Antibody replacements against a phosphopantetheine binding protein

The target was a phosphopantetheine binding protein from Streptomycetaceae.

Target sequence: MTAPMSSGPTLQEFTALCADILGVPELAPESNFFDEGGDSISAARLAVELDERWELQIDMFEIFTAANIHELHSGMSEALSVE

Starting antibody Fv, with each chain numbered sequentially: VH: EVQLQQSGAELVKPGASVKLSCTASGFNLIFSNMHWVKQRPEQGLEWIGRIMVIFGDAKYDPKFQGKATITADTSSNTAYLQLSSLTSEDTAVYYCARSRNFRYWGQGTTLTVSS VL: DIVLTQSQKFMSTSVGDRVSVTCKASQNVGSDLAWYQQKPGQSPKALIYSASSRASGVPDRFTGSGSGTDFTLTISNVQSEDLAEYFCQQNSRYPFTFGGGTKLEIK

Computed backbone of the complex, before any changes:
Amino acid sequence: MTAPMSSGPTLQEFTALCADILGVPELAPESNFFDEGGDSISAARLAVELDERWELQIDMFEIFTAANIHELHSGMSEALSVE
Amino acid sequence: EVQLQQSGAELVKPGASVKLSCTASGFNLIFSNMHWVKQRPEQGLEWIGRIMVIFGDAKYDPKFQGKATITADTSSNTAYLQLSSLTSEDTAVYYCARSRNFRYWGQGTTLTVSS
Amino acid sequence: DIVLTQSQKFMSTSVGDRVSVTCKASQNVGSDLAWYQQKPGQSPKALIYSASSRASGVPDRFTGSGSGTDFTLTISNVQSEDLAEYFCQQNSRYPFTFGGGTKLEIK
Repeated sequence: MTAPMSSGPTLQEFTALCADILGVPELAPESNFFDEGGDSISAARLAVELDERWELQIDMFEIFTAANIHELHSGMSEALSVE
Repeated sequence: EVQLQQSGAELVKPGASVKLSCTASGFNLIFSNMHWVKQRPEQGLEWIGRIMVIFGDAKYDPKFQGKATITADTSSNTAYLQLSSLTSEDTAVYYCARSRNFRYWGQGTTLTVSS
Repeated sequence: DIVLTQSQKFMSTSVGDRVSVTCKASQNVGSDLAWYQQKPGQSPKALIYSASSRASGVPDRFTGSGSGTDFTLTISNVQSEDLAEYFCQQNSRYPFTFGGGTKLEIK
């Protein structure tokens, strides 16, 4: 319940963003971004959209290494909480 | 904290070119769209364009196509606005801004084109 | 281009009053409408994004409403520091455009 958490995307918003970038109608949060068709270009677009919509910047390494969308979102939310 | 620090005021002659800078701190420019806005005295605000820095992709209002060139240098975390063939109509304050909601604005750079 | 019209260029009010600044878009912009405050000699400052969401640090007395083509910035319990010019802006499609501005004077 910190202000940084309330200013970032919810899991539902983040999952919808990933689906939009990948051009698929929907994704499960347990899906891996790259298994669903992601590549380095779409990962860069995801990073830009997080900045554009929420002024949130994540490490590209975290996008490439997260097991799934839910884990990536959780790591991103935890970073906001620490600040 | 996010800050956008713009270069100092410029006094230039008609027909010249000028390159204004906007240095970011508190975030990595490479993951941002950086926008430029013109404000003339007694007038409103005009969007010039933006650069999607990671791809080097600039997009402009058609009114500024050919007048403005937006670039960025990720190693110095700095965005640039170059204005060419200056006329008195280019006398204005120029702002840089981060993201589409323009939550973060630079302090502005006053450009005076003396005729 | 999407034209944003702020029909009143000047408005005058008193501390404690409630005022509304209007913005009309020539085309449907959904909720992609922002409001900025610019005090004399300063950069614009974000007040509202996405039609109704307050930017961080903006007092609750600033509220945004509307969608589509008709938008309103309402300032309740006006304070002397609210002396400024207020601009609407659409970011629905390029080129992004701004309203002509409304100067709020405090008596």

The structures here were computed rather than measured, so every effect on binding is a prediction too.

1. The first step made heavy N33S, M52I and N101Y. Asn33 had hydrogen-bonded and packed against target Glu52, Met52 had rested on target Val48, and Asn101 had grazed target Glu52, Arg53 and Glu55. The modelled interaction got stronger, and this design became the template, the base for further replacements. Ser33 kept the hydrogen bond, Ile52 still met Val48, and Tyr101 made only glancing contact, while heavy Arg98 lost a hydrogen bond to the target backbone. These contacts did not explain the gain.

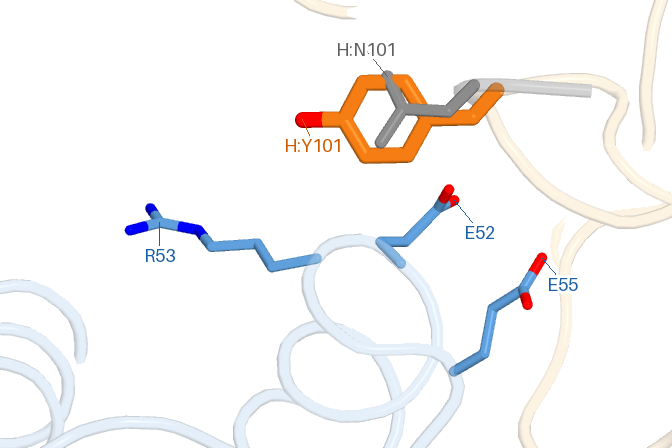
Heavy N101Y, with the old side chain in gray, the new one in orange, and target Glu52, Arg53 and Glu55 in blue. In every panel, a dashed line is a polar contact in that particular model; some don't hold up in repeat predictions, and the text doesn't count them.

2. Next came heavy N28I, F31N and F55L. The backbone of Asn28 had hydrogen-bonded to target Gln57, Phe31 had covered target Ala47 and Met60, and Phe55 had leaned on target Ala44 and Arg45. The predicted interaction weakened, so the template stayed. Ile28 kept the backbone bond, but Asn31 traded its packing for a hydrogen bond to the backbone of target Ile58, and Leu55 reached only Ala44. The loss of aromatic packing probably outweighed the salt bridges gained elsewhere.

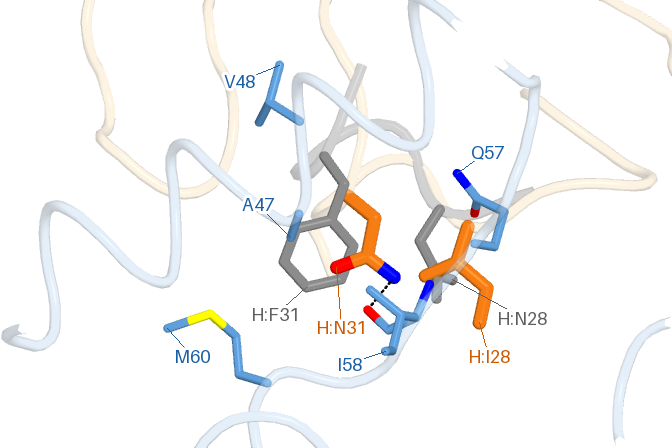
Heavy F31N and N28I beside target Ala47, Gln57, Ile58 and Met60.

3. Heavy F27I, F31V and R100Y followed. Phe27 had touched target Gln57, Phe31 had covered target Ala47 and Met60, and the backbone of Arg100 had bonded to target Glu52. The result was a weaker modelled interaction, and the replacements were dropped. Ile27 and Tyr100 preserved those contacts, with Tyr100 also lying against Glu52, but Val31 lost Met60. Valine may have been too short to span this nonpolar patch.

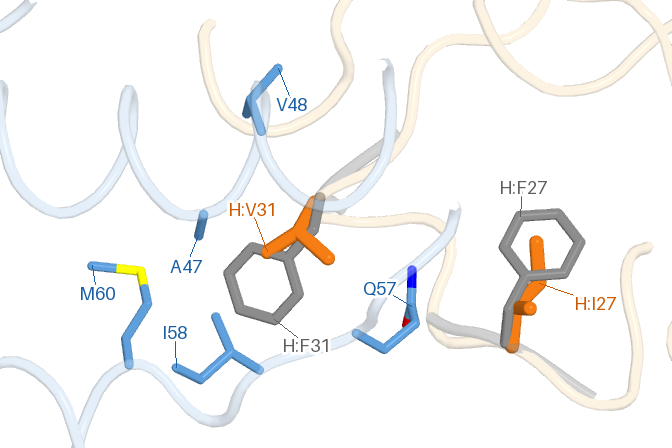
Heavy F31V and F27I near target Ala47, Gln57 and Met60.

4. This step paired heavy S99G with light A55F. Ser99 had brushed target Asp51, Glu52 and Glu55, and Ala55 had made no lasting contact. The modelled interaction grew stronger, and both replacements entered the template. Light Phe55 now packed against target Met5, heavy Phe31 reached target Gln57, and heavy Ser33 added a backbone hydrogen bond to Glu52, although packing on Glu55 was lost. An aromatic ring suits methionine's nonpolar side chain, and glycine may have let the heavy loop settle differently, but their contributions were not separated.

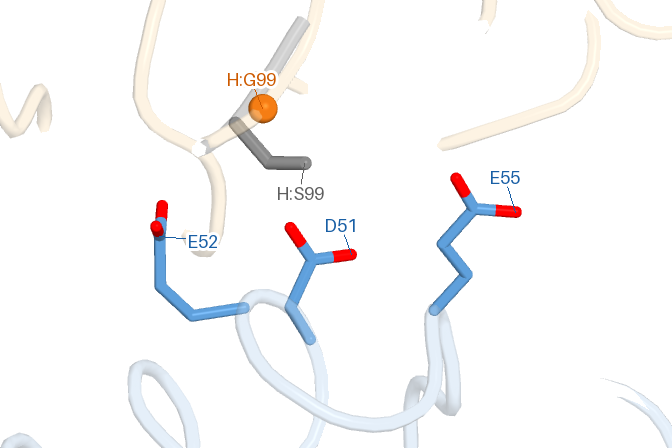
Heavy S99G with target Asp51, Glu52 and Glu55.

5. Heavy F27I, G99R and R100T were tried together. Phe27 and Gly99 had only skimmed target Gln57 and Glu52, respectively, while Arg100 had held Glu52 through its backbone. The computed interaction came out weaker, leaving the template in place. Arg99 formed a salt bridge with target Glu55 and hydrogen bonds to the target backbone, and Thr100 added a bond to Glu52. However, heavy Ser32 and Ser33 each lost a hydrogen bond, suggesting that the new contacts came at their neighbours' expense.

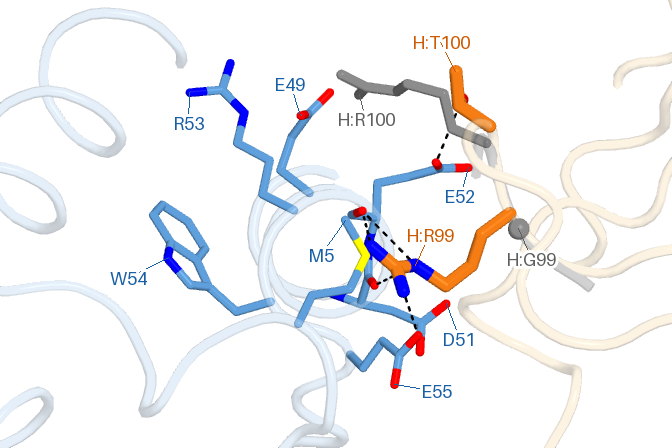
Heavy G99R and R100T among target Glu49, Asp51, Glu52 and Glu55.

6. The replacements here were heavy F27R, Y101V and R103K. Phe27 had grazed target Gln57, Tyr101 had by now settled on target Met5, and Arg103 had formed a salt bridge with target Glu55. The modelled interaction became far weaker, and the template was retained. The antibody could not be placed reliably, so its new contacts were unknown. Less cover for Met5 and altered salt-bridge geometry were plausible causes.

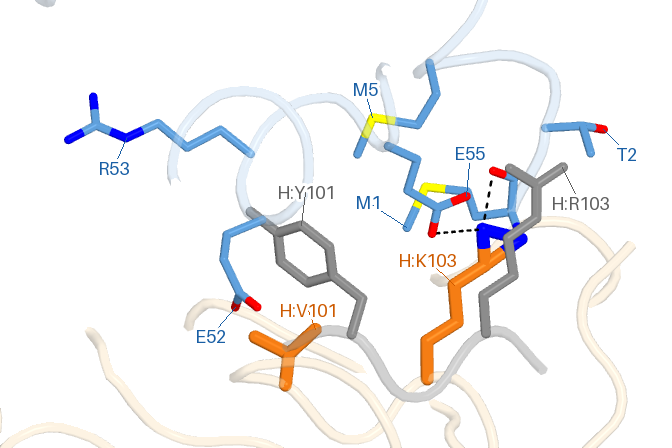
Heavy R103K and Y101V near target Met5, Arg53 and Glu55.

7. Heavy I30L, M34I and G99N came next. Ile30 and Met34 had lacked any regular target contact, and Gly99 had brushed target Glu52. The predicted interaction held about level, so the template stood. Leu30 and Ile34 stayed out of contact, Asn99 packed against Glu52, and packing on target Glu55 returned, while heavy Ser33 lost its backbone bond. Gains and losses may have cancelled, and glycine was apparently not essential at heavy 99.

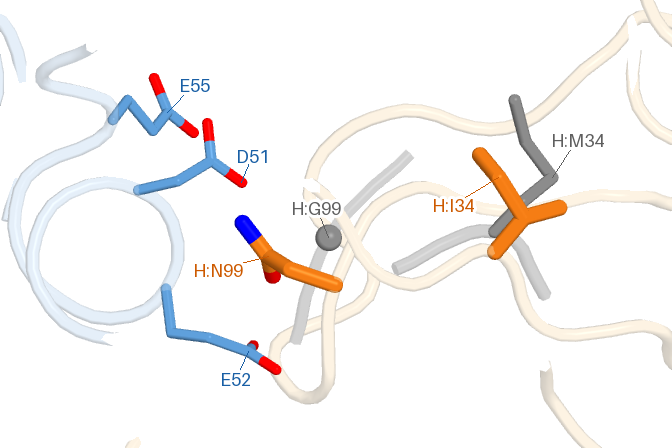
Heavy G99N and M34I with target Asp51, Glu52 and Glu55.

8. This step combined heavy N28T, I30L and G99S. Asn28 had bonded through its backbone to target Gln57, Ile30 had had no steady partner, and Gly99 had skimmed target Glu52. Together they weakened the modelled interaction and were set aside. Thr28 kept the bond, Ser99 touched the target only lightly, and heavy Phe27 took over from heavy Phe31 against Gln57. Such small shifts offered no clear explanation.

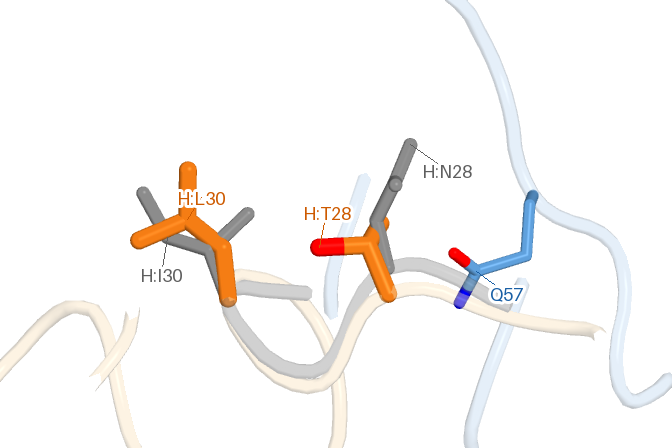
Heavy N28T and I30L beside target Gln57.

9. Heavy F55Q and R98N were joined by light Y49D. Heavy Phe55 had rested on target Ala44 and Arg45, Arg98 had made a salt bridge with target Asp51, and Tyr49 had packed against target Met5 and bonded to its backbone. A much weaker predicted interaction followed, and none was kept. No dependable binding arrangement emerged. Removing aromatic packing and a charge pair, while adding an acid against an acidic target, was probably too disruptive.

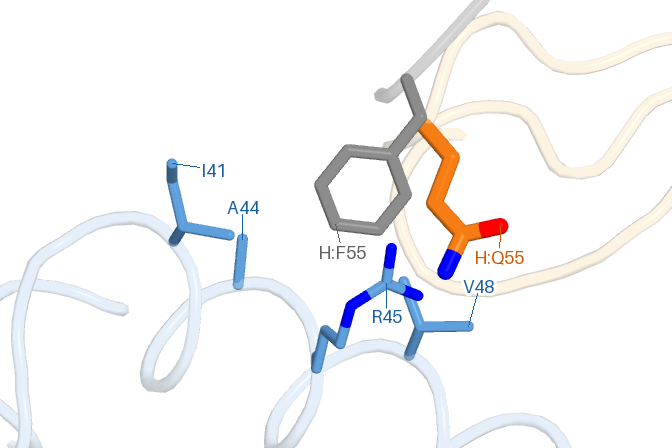
Heavy F55Q, laid onto the template's pose, near target Ile41, Ala44, Arg45 and Val48.

10. Then came heavy F31E and R100S with light Y49H. Phe31 had contacted target Ala47, Gln57 and Met60, the Arg100 backbone had bonded to target Glu52, and Tyr49 had held target Met5. The modelled interaction weakened sharply, and the template remained. The complex was too uncertain for contacts to be read, but a charged glutamate seemed a poor match for the largely nonpolar surface under Phe31.

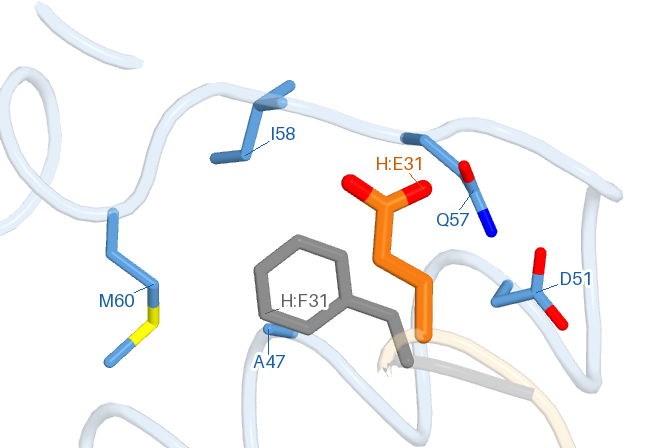
Heavy F31E, laid onto the template's pose, near target Ala47, Asp51, Gln57 and Met60.

11. Heavy R100L and Y104L accompanied light F55V. Arg100 had made its backbone bond to target Glu52, Tyr104 had grazed target Glu55, and light Phe55 had covered target Met5. The computed interaction got weaker, so these were not carried forward. Both leucines kept the old contacts, but Val55 no longer held Met5, and heavy Ser32 and Ser33 each lost a hydrogen bond. Uncovering Met5 and removing a positive charge near target acids could both have contributed.

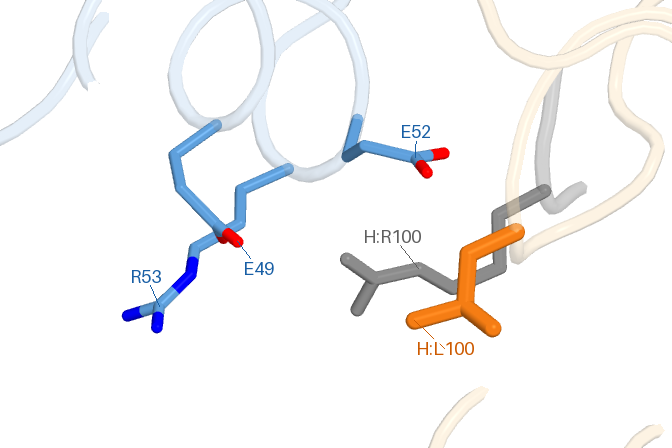
Heavy R100L with target Glu49, Glu52 and Arg53.

12. This step introduced heavy I54V and F102L with light F96W. Ile54 had lightly touched target Ala44 and Val48, and neither phenylalanine had made steady target contact. The modelled interaction strengthened, making this the template. The new residues engaged the target no more than the old, but heavy Phe31 left target Gln57 and spread onto Ala44 and Val48, while heavy Ser33 lost its backbone bond. The benefit may have been indirect, through repacking within the antibody.

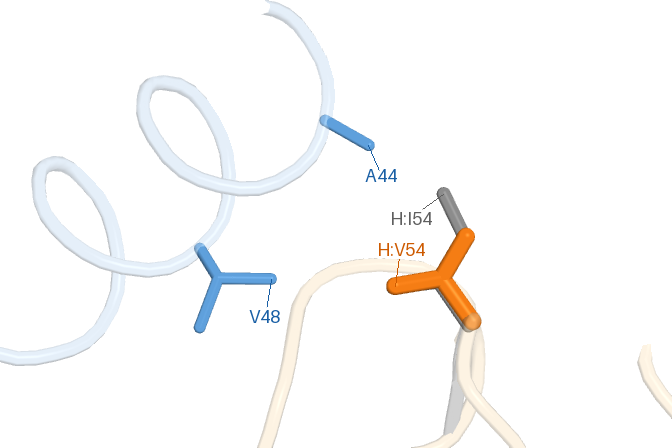
Heavy I54V beside target Ala44 and Val48.

13. Light S31T, S92D and Y94F changed residues that had no consistent contact with the target. The predicted interaction was essentially unchanged, and the template was kept. The new side chains found no partners either, which probably explained the lack of effect.

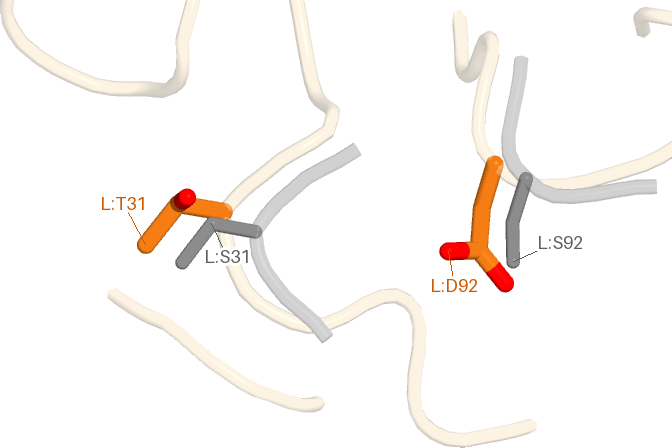
Light S31T and S92D, with no target residue close enough to be drawn.

14. Heavy F31N, S33N and Y101D were made together. Phe31 had covered target Ala44, Ala47, Val48 and Met60, Ser33 had hydrogen-bonded to target Glu52, and Tyr101 had lain against target Met5 and Arg53. The modelled interaction turned far weaker, and the variant was discarded. It gave no trustworthy pose. Because Asn33 had bonded to Glu52 in the starting design, exchanging the aromatic rings for small polar groups seemed the likelier cause.

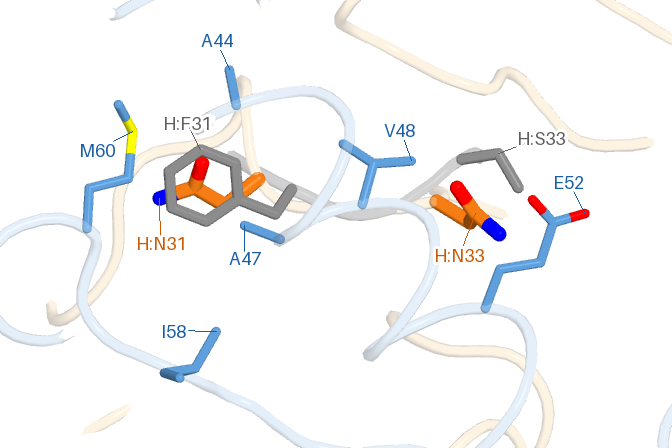
Heavy F31N and S33N near target Ala44, Ala47, Val48, Glu52 and Met60.

15. Heavy I30F was paired with light S53N, at positions where neither old residue had steadily touched the target. The computed interaction stayed about the same, and neither replacement was adopted. Phe30 and Asn53 likewise made no lasting contact, suggesting that both lay outside the working interface.

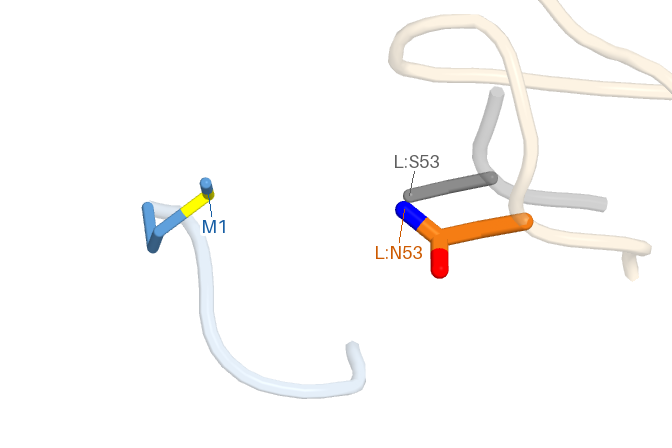
Light S53N with target Met1.

The best design was the template from step 12, with a far stronger predicted interaction than the start and a confidently modelled interface. It carried heavy N33S, M52I, I54V, S99G, N101Y and F102L, plus light A55F and F96W.

Final sequence: VH: EVQLQQSGAELVKPGASVKLSCTASGFNLIFSSMHWVKQRPEQGLEWIGRIIVVFGDAKYDPKFQGKATITADTSSNTAYLQLSSLTSEDTAVYYCARGRYLRYWGQGTTLTVSS VL: DIVLTQSQKFMSTSVGDRVSVTCKASQNVGSDLAWYQQKPGQSPKALIYSASSRFSGVPDRFTGSGSGTDFTLTISNVQSEDLAEYFCQQNSRYPWTFGGGTKLEIK

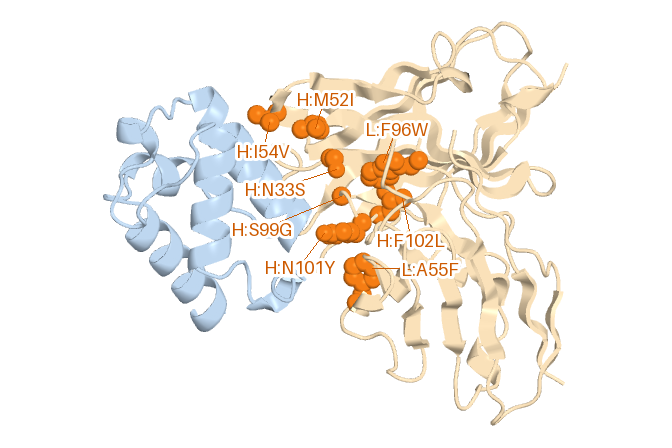
The whole final complex, with the target in pale blue, the antibody in pale orange, and side chains that differ from the start as orange spheres.

The predictions favored nonpolar cover in two regions of this target. Heavy Phe31 spanned target Ala44, Ala47, Val48 and Met60, supported by heavy Ile52 on Val48 and heavy Phe55 on Ala44 and Arg45. Target Met5 was met by the aromatic rings of heavy Tyr101, light Tyr49 and light Phe55.

For the target's acidic stretch, the models favored arginines and small hydrogen-bond donors. Heavy Arg98 paired with target Asp51, heavy Arg100 with Glu49 and Glu52, and heavy Arg103 with Glu55, while heavy Ser32 and Ser33 bonded to Asp51 and Glu52, respectively. Replacements came in groups, so individual roles remained inferences. Still, every step that removed heavy Phe31 or Arg100 weakened the modelled interaction. The changes to avoid, by these predictions, were shrinking the contacting rings, exchanging them for polar or acidic groups, and giving up the arginines that faced the target's acids.